The target is a recombinase family protein from Eubacteriales, or possibly one domain of it.

Target sequence: MDKKVQKRIAFGYNRGFSNNIEINELQAMTVKLIYELYADGESMGSISARFESCSIPSPYNNPKWGKQAISKILSYERYIGDENYPKIIDEELINRVQRVRLEKAK

Starting binder: VRFSFDFDRNPKDVIEAMRRMKRFLKGGHARLFDRLLYVIKKAPDEDSENYQQAVRILKLFAHLLQ

This is the structural model for those sequences.
Amino acid sequence: MDKKVQKRIAFGYNRGFSNNIEINELQAMTVKLIYELYADGESMGSISARFESCSIPSPYNNPKWGKQAISKILSYERYIGDENYPKIIDEELINRVQRVRLEKAK
Amino acid sequence: VRFSFDFDRNPKDVIEAMRRMKRFLKGGHARLFDRLLYVIKKAPDEDSENYQQAVRILKLFAHLLQ
Repeated sequence: MDKKVQKRIAFGYNRGFSNNIEINELQAMTVKLIYELYADGESMGSISARFESCSIPSPYNNPKWGKQAISKILSYERYIGDENYPKIIDEELINRVQRVRLEKAK
Repeated sequence: VRFSFDFDRNPKDVIEAMRRMKRFLKGGHARLFDRLLYVIKKAPDEDSENYQQAVRILKLFAHLLQ
């Protein structure tokens, strides 16, 4: 049954049987790896190339990740978790990524 | 050079290879690798979608160690 109220489910999550938000374990690992690699100093382009060469599933119906897709993952604040979204990325890692993003934006 | 494994092997061989790889992983990567190992161990068989996707992530770790 198709529902119009089903909105976007962020990469890393599934909508569960009770219409709750659950972690998609393998997508969440992919998100965590993106954050860790970027925090370790890899460029968004380098991360994209690695994921493409290993055929890591992207959030789009396109096998290529692209830099913009990586950037969207790195900027999505809901990964820290809230009352509805389980935490995928802890505060320490988000803060490291935000520092790197600010440095490179200049 | 050091971790060029054939990940088309049966799950027991993959798990043994992962144990050897784990010693070379640091911090957050080591923790993620442990969760990946758990996913591979819990997959019902090597044809399952979870197993196949987990192996793709494992290939990423192998690339990181090269």

All structures and outcomes here are model predictions, and none has been tested experimentally.

The first candidate carries two mutations in the binder, Leu32 to Tyr and Arg56 to Val. Leu32 lies in helix 2 against the target's Lys32 and Leu33, and Arg56 in helix 3 against its Ser55. Together they are predicted to make binding much worse than in the starting design, our baseline. No convincing pose emerges. Tyrosine may be too bulky here, but the two effects cannot be separated.

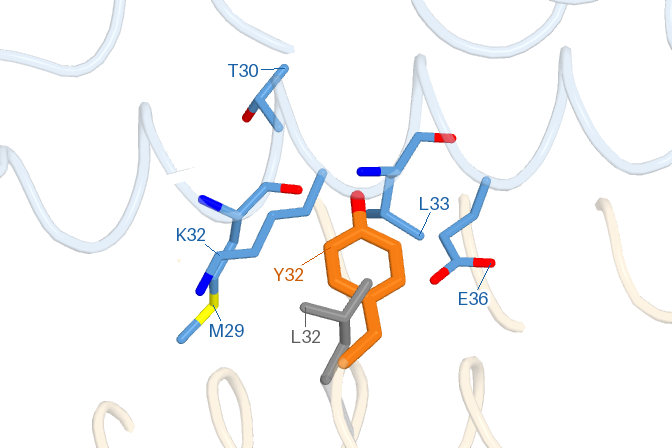
Leu32 to Tyr, overlaid on the starting pose near target Lys32 and Leu33, with the old side chain gray, the new one orange and target residues blue. Throughout, dashed lines are the polar contacts of just the one model drawn; the text follows the consensus of the predictions, so the two can differ.

Back on the baseline, binder His29 goes to Ala. This helix 2 histidine only grazes the target's Leu33, Glu36 and Asp40. The variant's predicted affinity is lower than the baseline's. Alanine makes no lasting contact, and although binder Val39 picks up target Glu25, even a lightly engaged ring seems worth having.

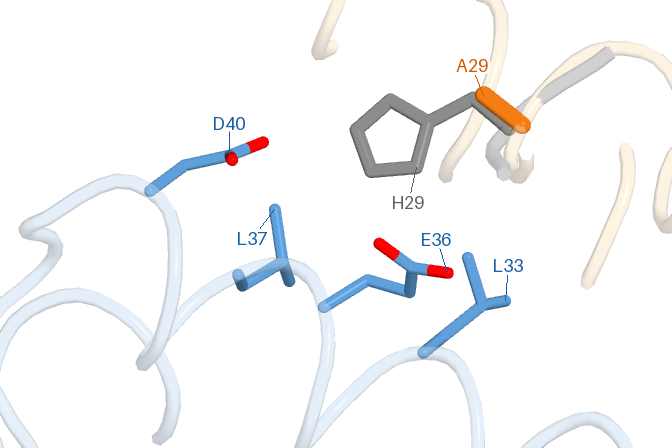
His29 to Ala, with target Leu33, Glu36, Leu37 and Asp40.

Next come Arg35 to Lys and Lys42 to Glu, both in helix 2. Arg35 forms a salt bridge with target Glu25 while sitting near the like-charged target Lys32; Lys42 has no steady partner. With this pair, predicted binding goes down. Lys35 rests on target Met29, losing the bridge but keeping the nearby positive charge. That is a plausible cause, though Glu42, still out of contact, could contribute.

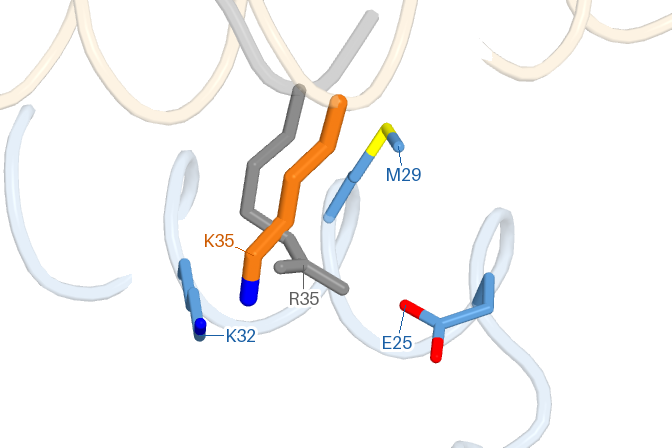
Arg35 to Lys, with target Glu25, Met29 and Lys32.

Binder Arg56 to Ala removes the long side chain lying against target Ser55. The computed result is rough parity with the baseline, which stays in place. Ala56 and the neighbouring binder Ile57 both meet target Ile56, so the arginine appears dispensable.

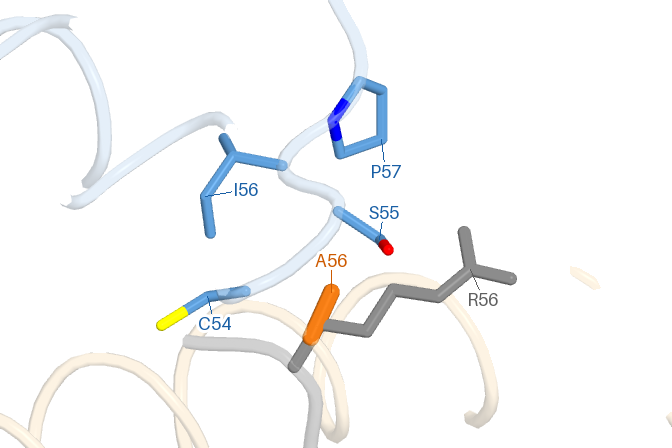
Arg56 to Ala, with target Cys54, Ser55, Ile56 and Pro57.

Leu36 to Arg replaces a helix 2 residue that rests on target Met29. The mutation is predicted to make the binder much worse, and the model cannot settle on a pose. Probably a charged group is poorly tolerated against this greasy methionine.

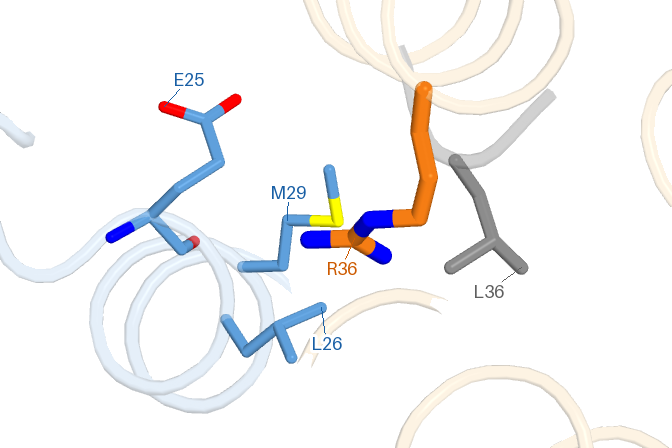
Leu36 to Arg, overlaid on the baseline pose near target Glu25, Leu26 and Met29.

Binder Leu32 to Val shortens the side chain facing the target's Lys32 and Leu33. Modelled affinity is higher, and this candidate becomes the baseline. Valine keeps both partners and adds target Met29, which binder Ile57 now reaches too. Binder His29 also packs against target Leu37 and hydrogen-bonds to target Asp40. The smaller residue seems to let the helices seat more closely.

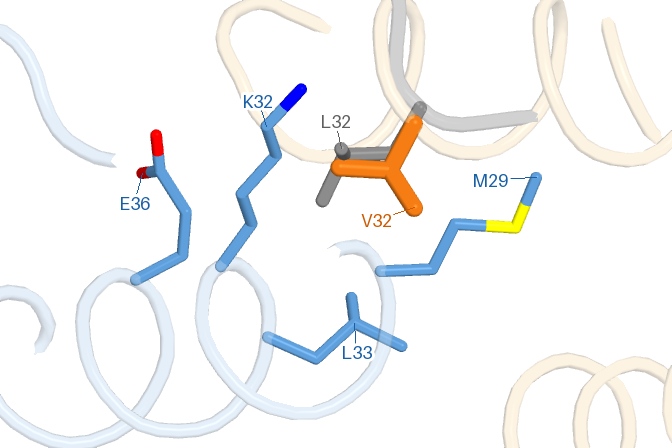
Leu32 to Val, with target Met29, Lys32, Leu33 and Glu36.

On this Val32 background, Arg56 to Glu is combined with Leu60 to Ile. Both are in helix 3, where Arg56 touches target Ser55 and Leu60 nestles among the target's Arg50, Phe51 and Cys54. Predicted binding drops sharply, with no reliable pose. The charge reversal, the altered branching or both could be responsible.

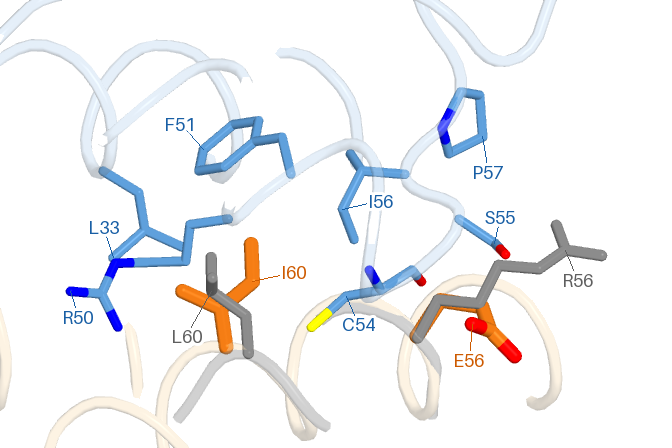
Arg56 to Glu and Leu60 to Ile, with target Arg50, Phe51, Cys54 and Ser55.

Another helix 3 pair is Ile57 to Ala and Phe61 to Leu. Ile57 covers the target's Leu26 and Met29, and Phe61 its Leu33. The calculation gives a large loss relative to the baseline and no well-defined complex. Shrinking both side chains probably strips too much nonpolar surface from the middle of the interface.

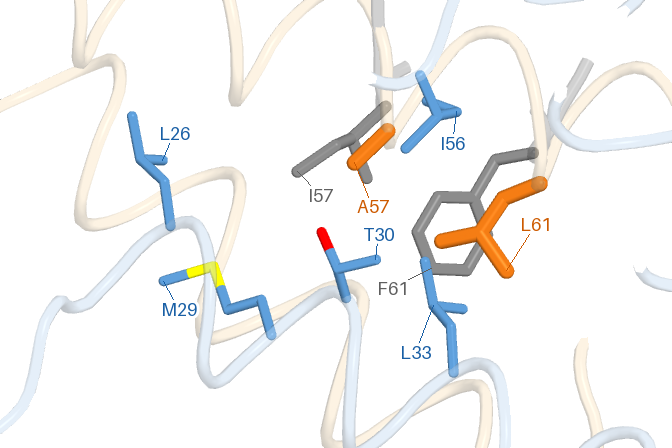
Ile57 to Ala and Phe61 to Leu, with target Leu26, Met29 and Leu33.

Binder Leu60 to Ile is now taken alone, at the site formed by target Arg50, Phe51 and Cys54. It is expected to weaken binding. Isoleucine keeps those partners and adds target Leu33 and Ile56, but three binder residues each lose one: Val32 leaves Leu33, Ile57 leaves Met29 and Leu64 leaves Arg50. Its shape apparently disturbs the surrounding packing. The loss is smaller than with Glu56 present, suggesting that the glutamate added to the earlier one.

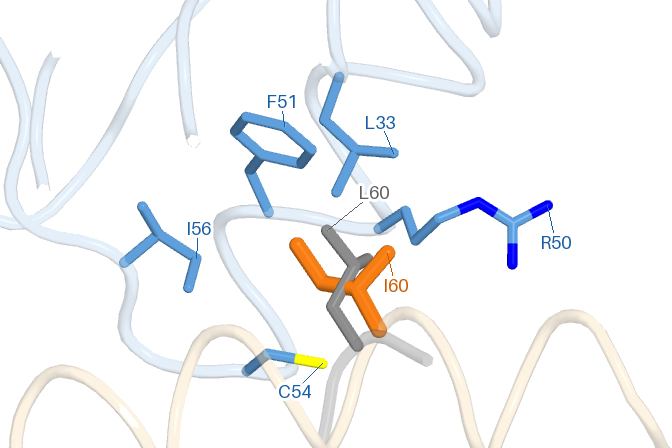
Leu60 to Ile, with target Leu33, Arg50, Phe51, Cys54 and Ile56.

Binder Phe61 to Met exchanges the ring on target Leu33 for a flexible chain. Computed affinity is far below the baseline's. Methionine only brushes Leu33, and binder Ile57 loses target Met29, although binder Gln53 gains target Pro57. Being hydrophobic is evidently not enough; the ring's breadth and rigidity probably matter.

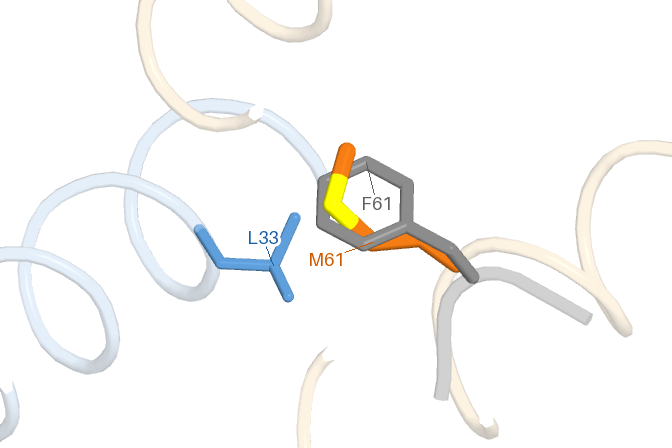
Phe61 to Met, with target Leu33.

Ala54 to His enlarges a helix 3 residue that scarcely reaches target Leu26. Binding goes down in the prediction. Histidine contacts the target's Leu26 and Met29, and binder Arg35 also meets Met29, while binder Asn50 comes off Leu26. The contacts give no clear explanation, though a polar ring may suit this nonpolar patch poorly.

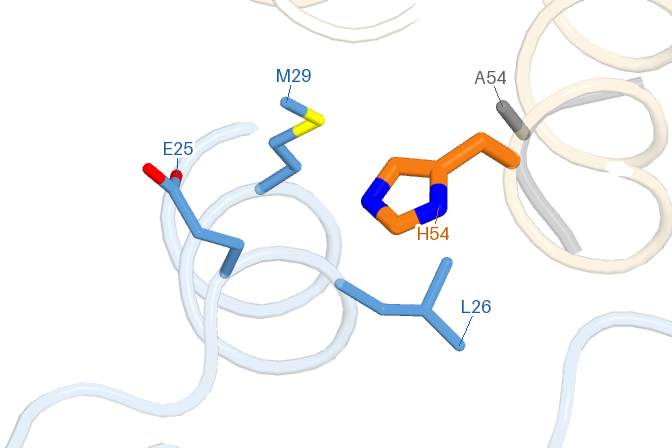
Ala54 to His, with target Glu25, Leu26 and Met29.

Gly28 to Ala adds a methyl group where helix 2 just skims target Glu36. The modelled result is a heavy loss against the baseline, without a dependable pose. So faint a contact hardly accounts for this. There may be no room for a side chain, or the backbone may need a conformation that favors glycine.

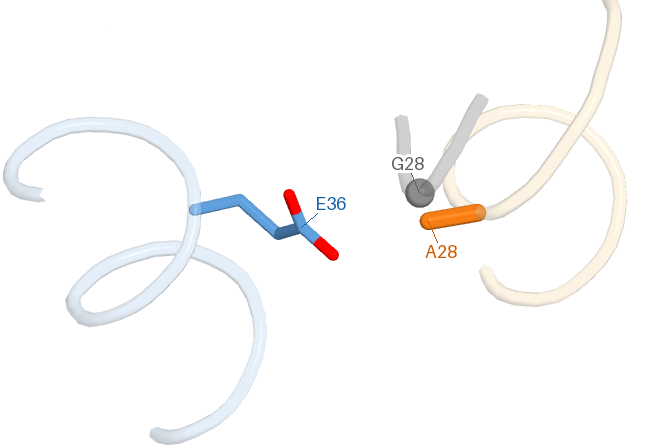
Gly28 to Ala, with target Glu36.

Binder His29 to Asn changes a residue that now packs against target Leu37 and hydrogen-bonds to target Asp40. It is predicted to make binding much worse, and the pose becomes uncertain. Asparagine can also hydrogen-bond, so this result, like that of alanine, suggests that the ring's reach and packing surface are what count.

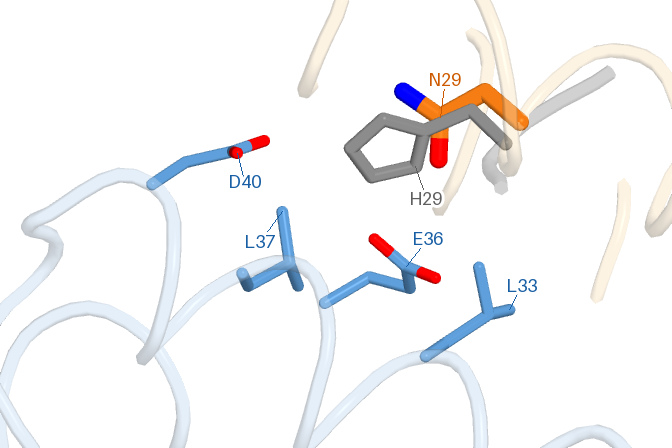
His29 to Asn, overlaid on the baseline pose near target Leu33, Glu36, Leu37 and Asp40.

Binder Leu60 to Phe puts a ring where leucine meets target Arg50, Phe51 and Cys54. Expected affinity is lower than the baseline's. Phenylalanine also reaches target Leu33 and Leu37, and binder Gln53 gains target Pro57. However, binder Leu64 loses target Leu37 and Arg50, and binder His29 loses its hydrogen bond to target Asp40. As with isoleucine, the extra contacts seem to come at the neighbours' expense.

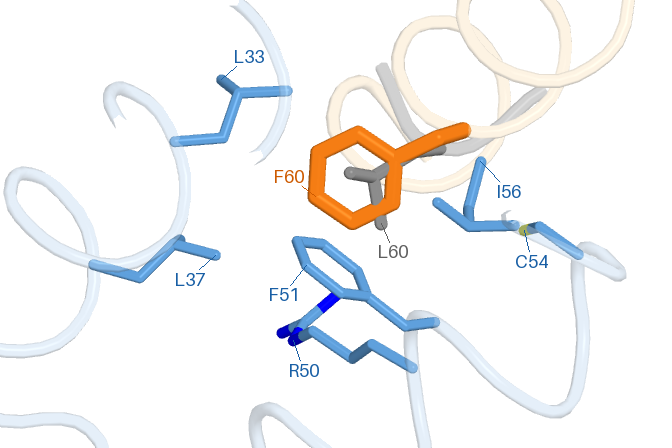
Leu60 to Phe, with target Leu33, Leu37, Arg50, Phe51 and Cys54.

Val32 to Leu, a return to the starting residue, is paired with Phe61 to Leu. Binder Val32 touches the target's Met29, Lys32 and Leu33, and Phe61 shares Leu33. Predicted binding falls steeply. The binder's Leu32 keeps all three partners, but Leu61 hardly meets target Leu33 and Ile57 loses target Met29, despite new contacts from binder Arg35 and Leu60. This resembles the Met61 candidate and points to the missing ring, though giving up valine probably costs something too.

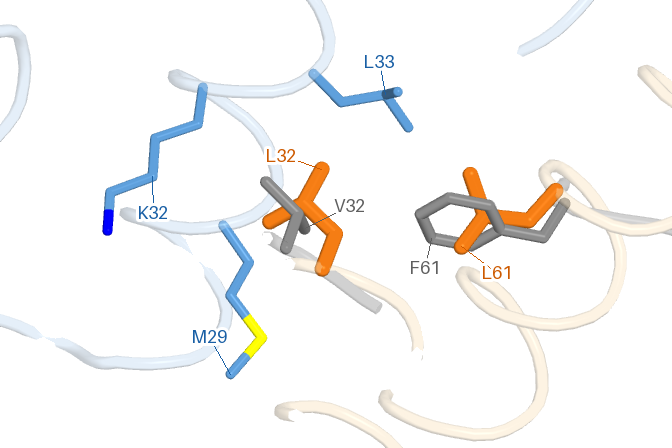
Val32 to Leu and Phe61 to Leu, with target Met29, Lys32 and Leu33.

The next candidate combines His29 to Phe in helix 2 with Leu64 to Ile in helix 3. His29 engages the target's Leu37 and Asp40, and Leu64 its Leu37 and Arg50. The computed result is a gain, and both mutations join Val32 in the baseline. Phe29 gives up the hydrogen bond and spreads over target Leu33, Glu36 and Leu37, while Ile64 keeps leucine's partners. Binder Leu60 adds target Ile56, binder His63 gains a backbone hydrogen bond with target Arg50, and binder Asn50 leaves target Leu26. Broader ring packing would fit the other results at position 29, but neither mutation is tested alone.

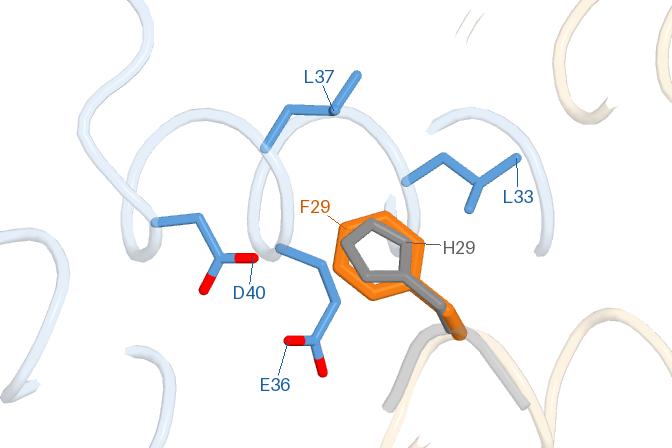
His29 to Phe, with target Leu33, Glu36, Leu37 and Asp40.

From there, binder Val32 goes to Tyr and Leu60 to Thr. Val32 sits on target Met29, Lys32 and Leu33, and Leu60 on target Arg50, Phe51, Cys54 and Ile56. The pair is predicted to make binding much worse. The pose shifts, leaving Tyr32 on target Met29, Leu33 and Ile56, and Thr60 on just Cys54 and Ser55. Binder Arg35 loses its salt bridge to target Glu25, while binder Arg31 forms one with target Glu36. Added bulk at one position and lost hydrophobic surface at the other could both displace the binder.

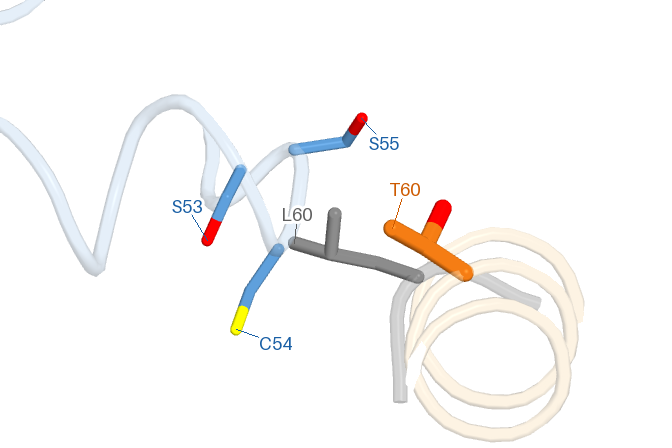
Leu60 to Thr, with the earlier binder overlaid on the new pose near target Ser53, Cys54 and Ser55.

His63 to Asp changes a helix 3 residue that hydrogen-bonds to target Arg50 and packs against both it and target Cys54. Predicted affinity is about the same, so the baseline keeps histidine. Aspartate retains the backbone hydrogen bond and forms a salt bridge with Arg50, which perhaps just offsets the lost packing.

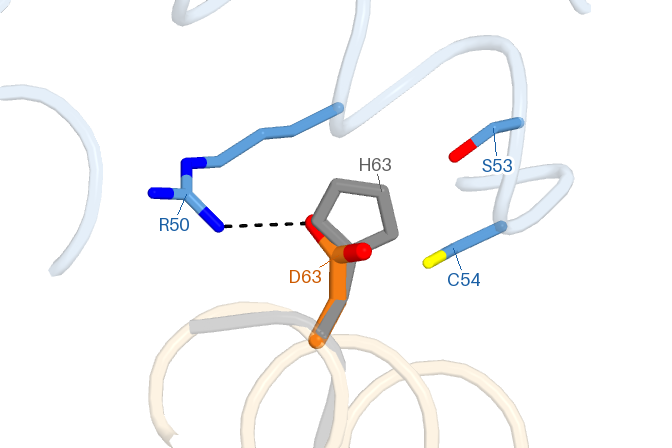
His63 to Asp, with target Arg50, Ser53 and Cys54.

The best design overall therefore carries His29 to Phe, Leu32 to Val and Leu64 to Ile. It is predicted to bind far better than the starting design, with a confidently modelled interface.

Final binder: VRFSFDFDRNPKDVIEAMRRMKRFLKGGFARVFDRLLYVIKKAPDEDSENYQQAVRILKLFAHILQ

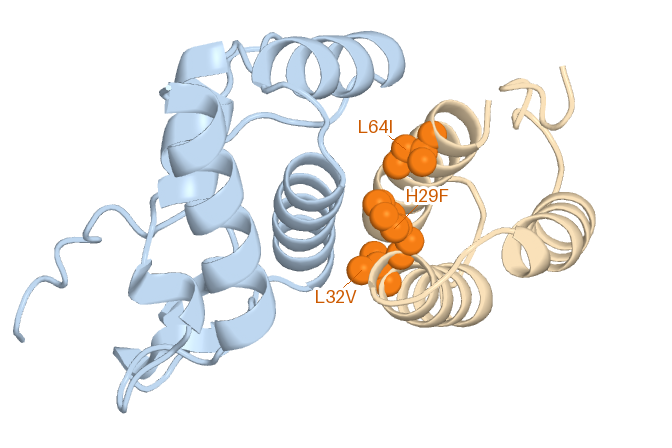
The final complex, with the target pale blue, the binder pale orange and the mutated side chains as orange spheres.

The predictions favor a binder that fits nonpolar side chains closely over the target's Leu26, Met29, Leu33 and Leu37, and into the site around its Arg50, Phe51 and Cys54. On helix 2, that means a ring at position 29, compact Val32 and hydrophobic Leu36. On helix 3, it means Ile57 across target Leu26 and Met29, leucine at 60 and aromatic Phe61 on target Leu33. Ile64 and Phe29 are supported as a pair. Around this core, the models favor keeping binder Arg35 opposite target Glu25 and either histidine or aspartate at 63 facing target Arg50, while position 56 tolerates alanine.

The predictions argue against a positive charge at binder position 36, small side chains at 29, losing the ring at 61, and enlarging Gly28 or Ala54. Tyrosine at 32 is also suspect, though seen only in combination. Extra contacts at one position are a poor guide here, especially when they cost neighbouring residues their own.